# Designing a minibinder for a helix-turn-helix protein

The target is a helix-turn-helix type 11 domain-containing protein from Flavobacteriales, possibly a single domain of it.

Target sequence: MKTTSYLAHESVKPHKERVHTKIIRGLRKIKKGTFEDIANACGLKDQQVWKRLSELKRQDKIIEDGIRICDDSGRPRTIWKIID

Starting binder, 93 residues: MRELDIIFEELESSLSNLDPTYVMEVRLAYRLIRNNKLTNEEIARIIQGIIDIVEEIIPLAADDDDDDSDDDLDNAFQRFLERLKRIKRALVQ

A model of the two together, with the target as the first chain:
Amino acid sequence: MKTTSYLAHESVKPHKERVHTKIIRGLRKIKKGTFEDIANACGLKDQQVWKRLSELKRQDKIIEDGIRICDDSGRPRTIWKIID
Amino acid sequence: MRELDIIFEELESSLSNLDPTYVMEVRLAYRLIRNNKLTNEEIARIIQGIIDIVEEIIPLAADDDDDDSDDDLDNAFQRFLERLKRIKRALVQ
């Protein structure tokens, strides 16, 4: 067994992977939502979530499920859901 | 209007790998400008709408994580913002 920093490095996940895990967990609770809905469900800031969603899409873990118009901004937002 | 064509093409390309909803808004704005005879004031209002979008994106694009694939993303949107503001100023003069 390795006893050096290599072992410590393998046991520590990058910040982005921890955020991915929180996003998946939060999205499972709400079933689907915008990046703002997901951030709220996860207790994260919007900017902590937004770029991570495109990463999760590229990994085939989430997919677009429509568009909602946000009442506050009048701006369309992508609705995301988990693939299976 | 050549500079505007270039900016919209580049902005759409930058957004295509991020969030498709912003691509839709940019395309709609561009189609409105291209397919209608608009006054300079009307075009400036549409450009202000795109400026507002880019200003919303900049804090979302800011990233404290060490990800080589995303370096300079907020800088790219800052440059888009500067170019859009310059064009808007030219339209209202």

The site spans helices carrying the target's F35, D46, Q47, W50 and K51, and strands carrying its E64, I67 and R75 to T78. Initially, the binder's L18, D19, Y22, I57 and L60 gather around W50, while its E25 and E56 form salt bridges with R75.

Every structure and outcome here is computed, not measured. Each variant edits the incumbent, the best binder so far, and is compared with it.

## 1. E25R and D65S

Does the E25R, D65S variant show enhanced predicted affinity over the incumbent? No, it is diminished. The binder's E25, in helix 2, forms a salt bridge with target R75, and loop residue D65 forms one with target R52. The variant gives up both acids and has no reliable pose. Facing arginine with arginine may add repulsion, though neither edit is tested alone.

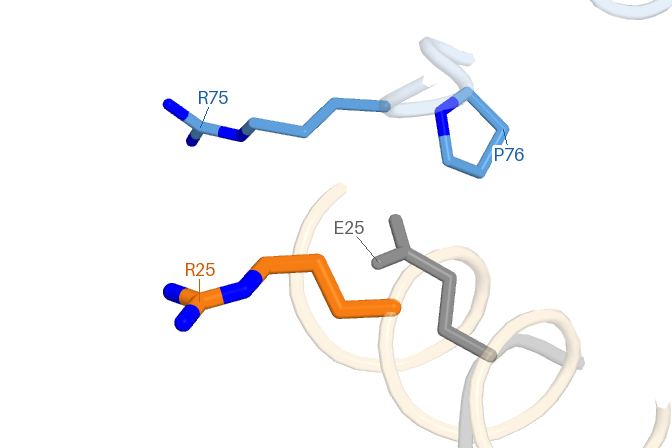
E25R beside target R75 and P76, with the old side chain gray, the new one orange and target residues blue. Only one of the repeated predictions is pictured each time, with dashes for its possible hydrogen bonds; the text follows the consensus of the predictions, so the two can differ.

## 2. L18V, D19G and L73F

Do L18V, D19G and L73F compromise predicted binding? Yes, severely. The binder's L18, in helix 1, rests against target W50, and loop residue D19 hydrogen-bonds to target W50 and T78. Binder L73, in helix 4, only grazes target K51. No dependable pose emerges. Valine has less reach and glycine has no side chain to bond with, so the grip around W50 plausibly suffers.

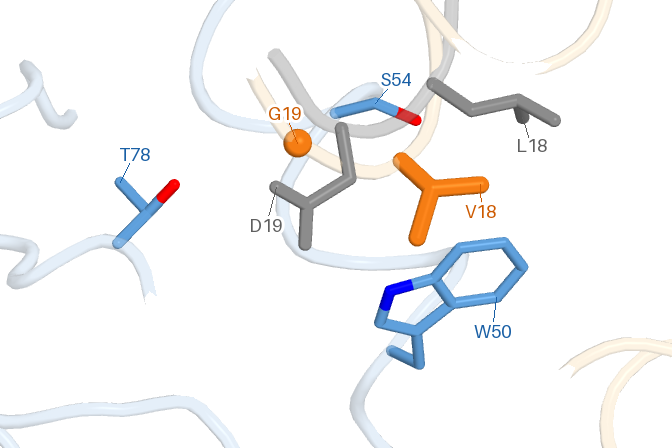
L18V and D19G laid onto the earlier pose, with target W50, S54 and T78.

## 3. D19L, I57L and D63W

Do D19L, I57L and D63W disrupt association with the target? Yes, it is predicted to weaken, and the pose is uncertain. Leucine cannot make the side-chain hydrogen bonds of binder D19. I57L reshapes a helix 3 contact with target W50, and D63W puts a bulky ring in a loop near target K51. Any of these could contribute.

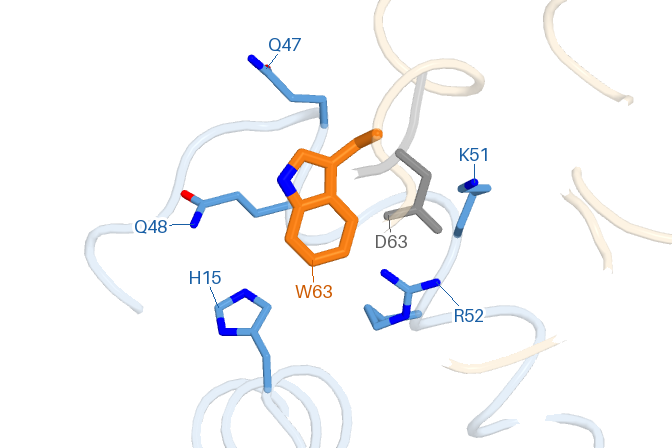
D63W laid onto the earlier pose, with target H15, Q47, Q48, K51 and R52.

## 4. Y22L

What happens to predicted affinity when Y22L is introduced? It rises, and this variant becomes the incumbent. In the binder's helix 2, tyrosine lies against target W50, whereas leucine hardly reaches it. Binder D19 also loses its contacts with W50. These losses do not explain the gain, though leucine may suit the helix better.

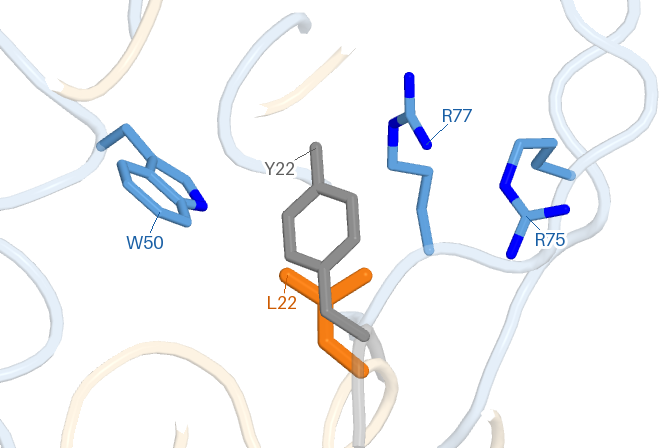
Y22L with target W50, R75 and R77.

## 5. L18Y

Would swapping the incumbent for the L18Y variant improve our hit? No, it is a predicted setback. Both side chains at binder position 18 sit against target W50, so the contacts offer no clear cause. The larger, more polar tyrosine may fit less comfortably.

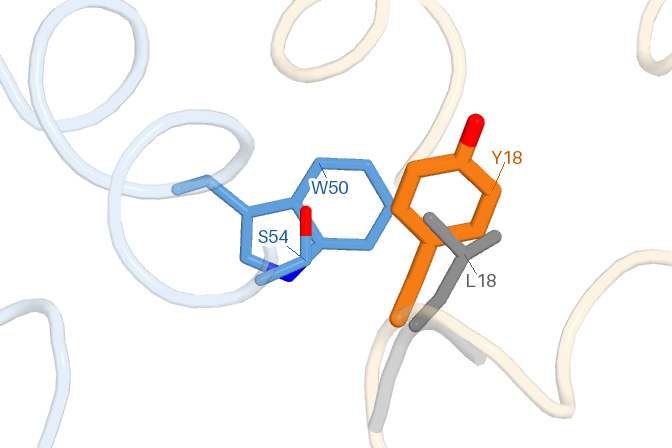
L18Y with target W50 and S54.

## 6. D19R and A61V

Does the D19R, A61V variant show enhanced predicted affinity? No, it is greatly diminished. The binder's D19 hydrogen-bonds to target T78, and A61, in helix 3, brushes target W50 and K51. The variant cannot be placed with confidence. A long, positive arginine seems a poor substitute for aspartate on this basic surface, and valine may crowd its neighbors.

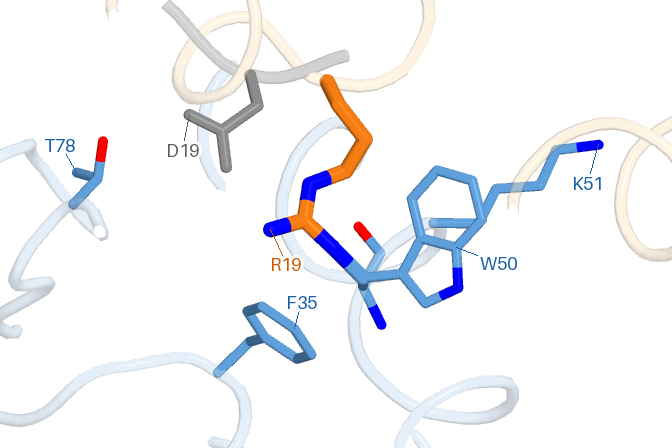
D19R with target F35, W50, K51 and T78.

## 7. T21A, I53L and N75R

Do T21A, I53L and N75R compromise predicted binding? No, they improve it, and all three are kept. In the binder's helix 2, T21 touches target P76 and hydrogen-bonds to T78. A21 nestles against target I67, P76, R77 and T78, bonding to T78 through its backbone. Binder D19 regains target W50, and binder P20 reaches T78.

In helix 3, binder L53 has less contact with target R75 than isoleucine did, while the binder's own position 75, in helix 4, makes no lasting contact before or after. Alanine may let the helix sit closer, but the credit cannot be divided.

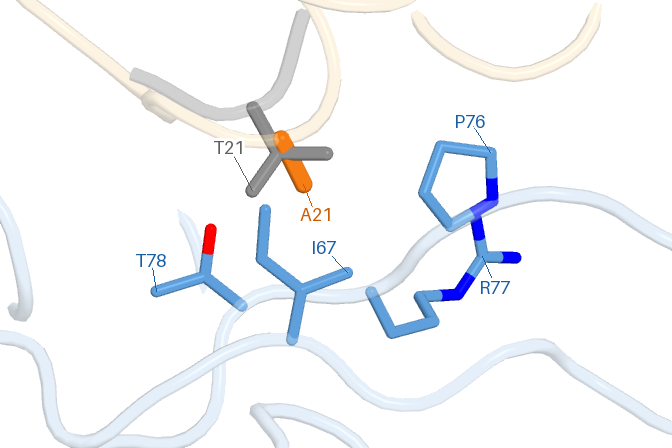
T21A with target I67, P76, R77 and T78.

## 8. D52H, L60Y and L73Y

Do D52H, L60Y and L73Y disrupt association with the target? Yes, it is predicted to weaken sharply. The binder's L60, in helix 3, fits among target F35, D46, Q47 and W50, but tyrosine loses F35. The pose shifts, and binder E56 loses its salt bridge with target R77. Binder position 52, also in helix 3, still grazes target R75, and position 73 still meets target K51. An oversized ring at 60 is a plausible cause.

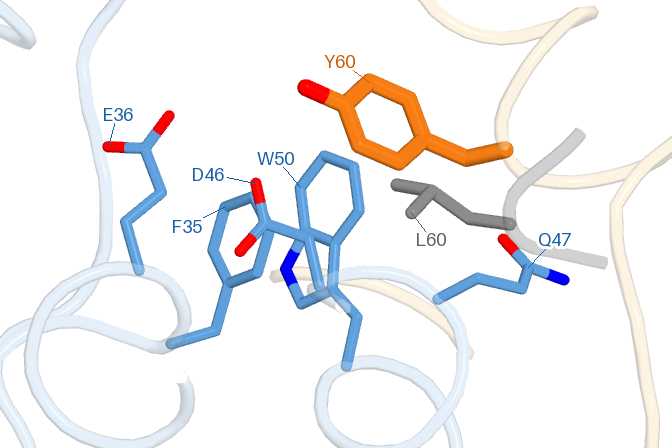
L60Y with target F35, E36, D46, Q47 and W50.

## 9. N17Y and M24W

What happens to predicted affinity with N17Y and M24W? It falls steeply. In helix 1, binder N17 makes a backbone hydrogen bond to target R58 that Y17 lacks. In helix 2, binder M24 covers target I67 and P76, while W24 keeps only I67. Binder D65 also loses its salt bridge with target R52. Rigid rings may adapt poorly at these positions.

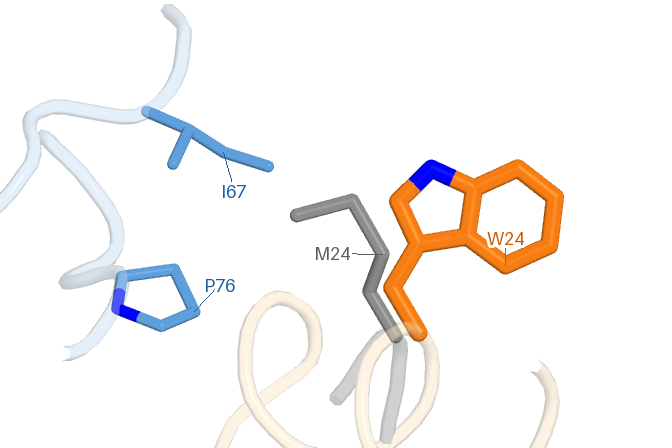
M24W with target I67 and P76.

## 10. E25W and L60N

Would the E25W, L60N variant improve our hit? No, it is a major predicted setback, with no trustworthy pose. Tryptophan cannot keep binder E25's salt bridge with target R75, and polar asparagine replaces the leucine lying against target F35 and W50. Either loss could be costly.

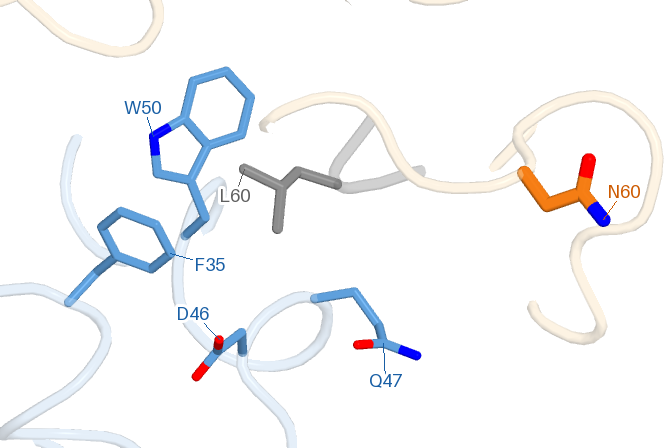
L60N laid onto the earlier pose, with target F35, D46, Q47 and W50.

## 11. D52F and D63N

Does the D52F, D63N variant show enhanced predicted affinity? Yes, and it becomes the incumbent. Binder position 52 goes from grazing target R75 to having no stable contact. In the binder's loop, N63 trades a salt bridge with target R52 for a hydrogen bond to K51, and D67 takes over from D65 in pairing with R52. Binder L22 and L53 now lean on target R75. The pair may help by rearranging nearby contacts.

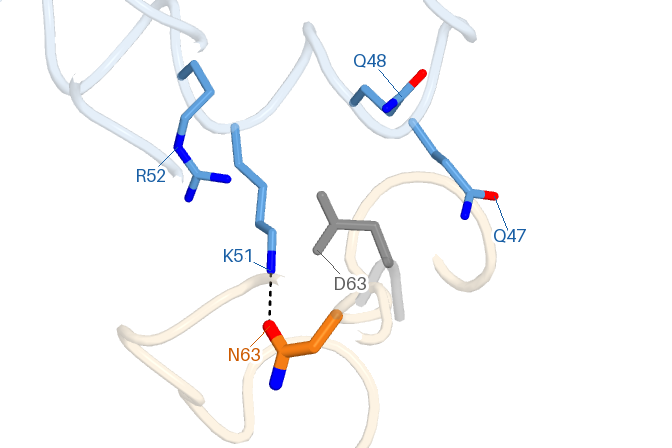
D63N with target Q47, Q48, K51 and R52.

## 12. N17P

Does N17P compromise predicted binding? No, it roughly matches the incumbent, which stays. Asparagine and proline at binder position 17 both just skim target S54 and R58, which may explain the tolerance. Binder P20 loses contact with target T78 at no evident cost.

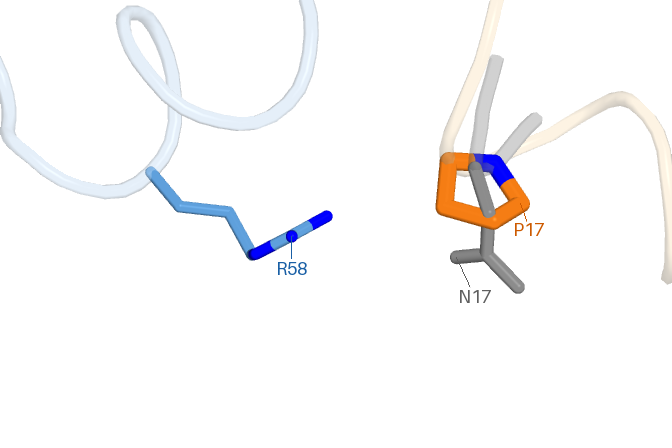
N17P with target R58.

## 13. N17P, E56N and L60S

Do N17P, E56N and L60S disrupt association with the target? Yes, drastically in the prediction, which finds no reliable pose. E56N removes the charge behind a helix 3 salt bridge with target R75, and L60S withdraws the leucine from target F35, D46 and W50. Since N17P alone is tolerated, these two are the likelier causes.

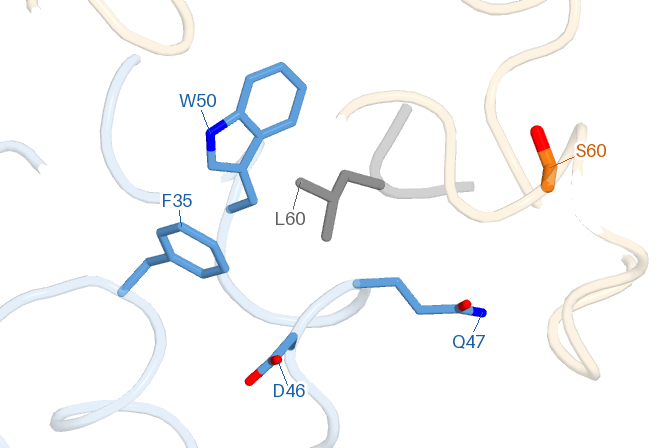
L60S laid onto the earlier pose, with target F35, D46, Q47 and W50.

## 14. L18I, E25Q and D67Y

What happens to predicted affinity with L18I, E25Q and D67Y? It falls. Binder I18 still meets target W50. Binder Q25 keeps target P76 but loses R75, and Y67 abandons the loop's salt bridge with target R52. Glutamine is nearly glutamate's shape, so lost charge is a reasonable suspect, although the edits act together.

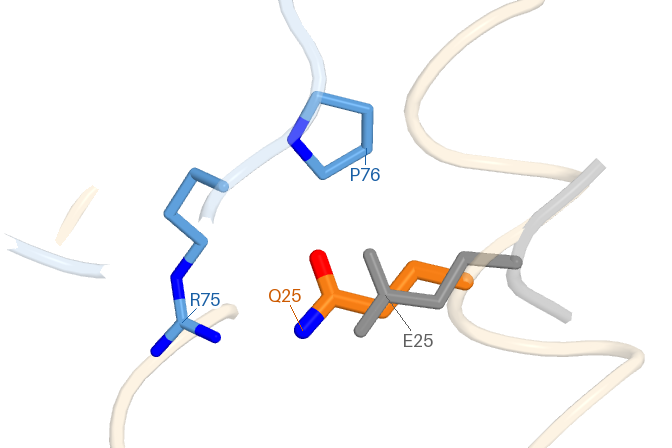
E25Q with target R75 and P76.

## 15. L60S

Would the L60S variant improve our hit? No, it is a large predicted setback. This edit alone leaves the binder without a dependable pose. Small, polar serine presumably cannot cover target F35 and W50 as leucine does. With the asparagine and tyrosine variants, this suggests that both size and hydrophobicity matter here.

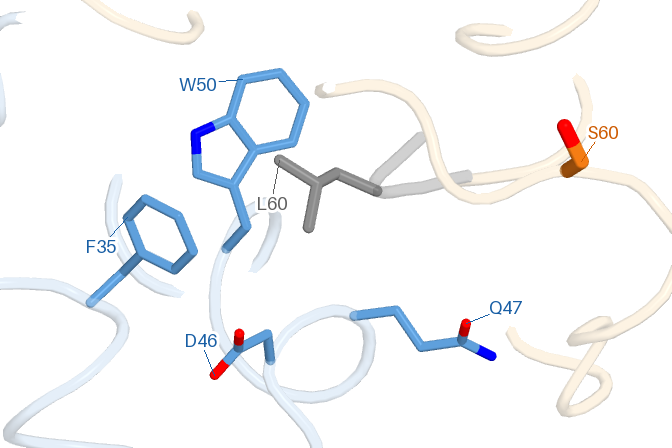
L60S laid onto the earlier pose, with target F35, D46, Q47 and W50.

## 16. N17P and V23S

Does the N17P, V23S variant show enhanced predicted affinity? Yes, and both edits are kept. Binder P17 only skims target S54, and position 23, in helix 2, has no lasting target contact as valine or serine. Because N17P alone is neutral, V23S appears to make the difference, at least alongside proline. The contacts do not reveal why.

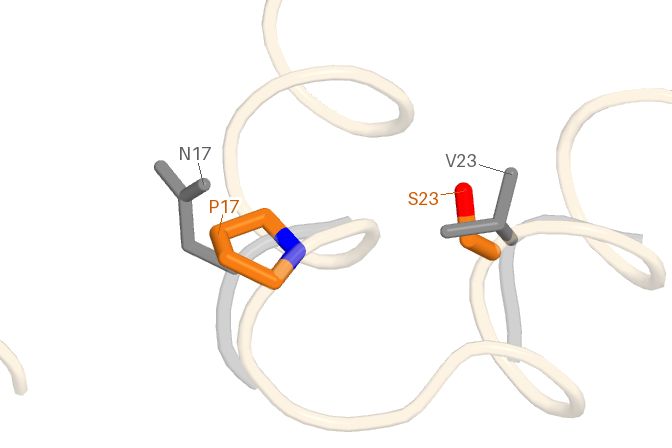
N17P and V23S, with no target residue close enough to be drawn.

## What the predictions favor

The best design overall carries N17P, T21A, Y22L, V23S, D52F, I53L, D63N and N75R. It has a confidently modelled interface and is predicted to bind far better than the start.

Final binder: MRELDIIFEELESSLSPLDPALSMEVRLAYRLIRNNKLTNEEIARIIQGIIFLVEEIIPLAANDDDDDSDDDLDRAFQRFLERLKRIKRALVQ

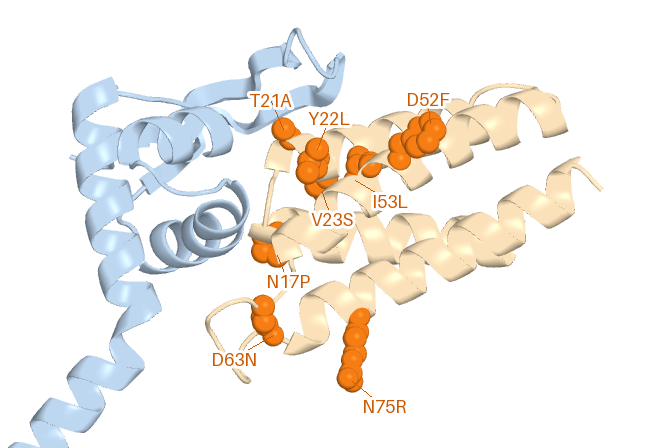
The final complex, with the target pale blue, the binder pale orange and side chains that differ from the start as orange spheres.

Around target W50, the predictions favor medium-sized aliphatic side chains at binder positions 18, 57 and 60. The clearest case is L60, which also reaches target F35. They favor aspartate at binder position 19, hydrogen-bonding to target W50 and T78.

Along the target's strands, the favored binder has a small alanine at 21 and a flexible methionine at 24. It meets target R75 with glutamates at 25 and 56 and leucines at 22 and 53, and bonds to target K51 through asparagine at 63.

The predictions argue against serine at binder position 60 and tyrosine at 18, each tested alone. Combined edits also caution against asparagine or tyrosine at 60, tryptophan at 24, and giving up the acids at 19, 25 or 56.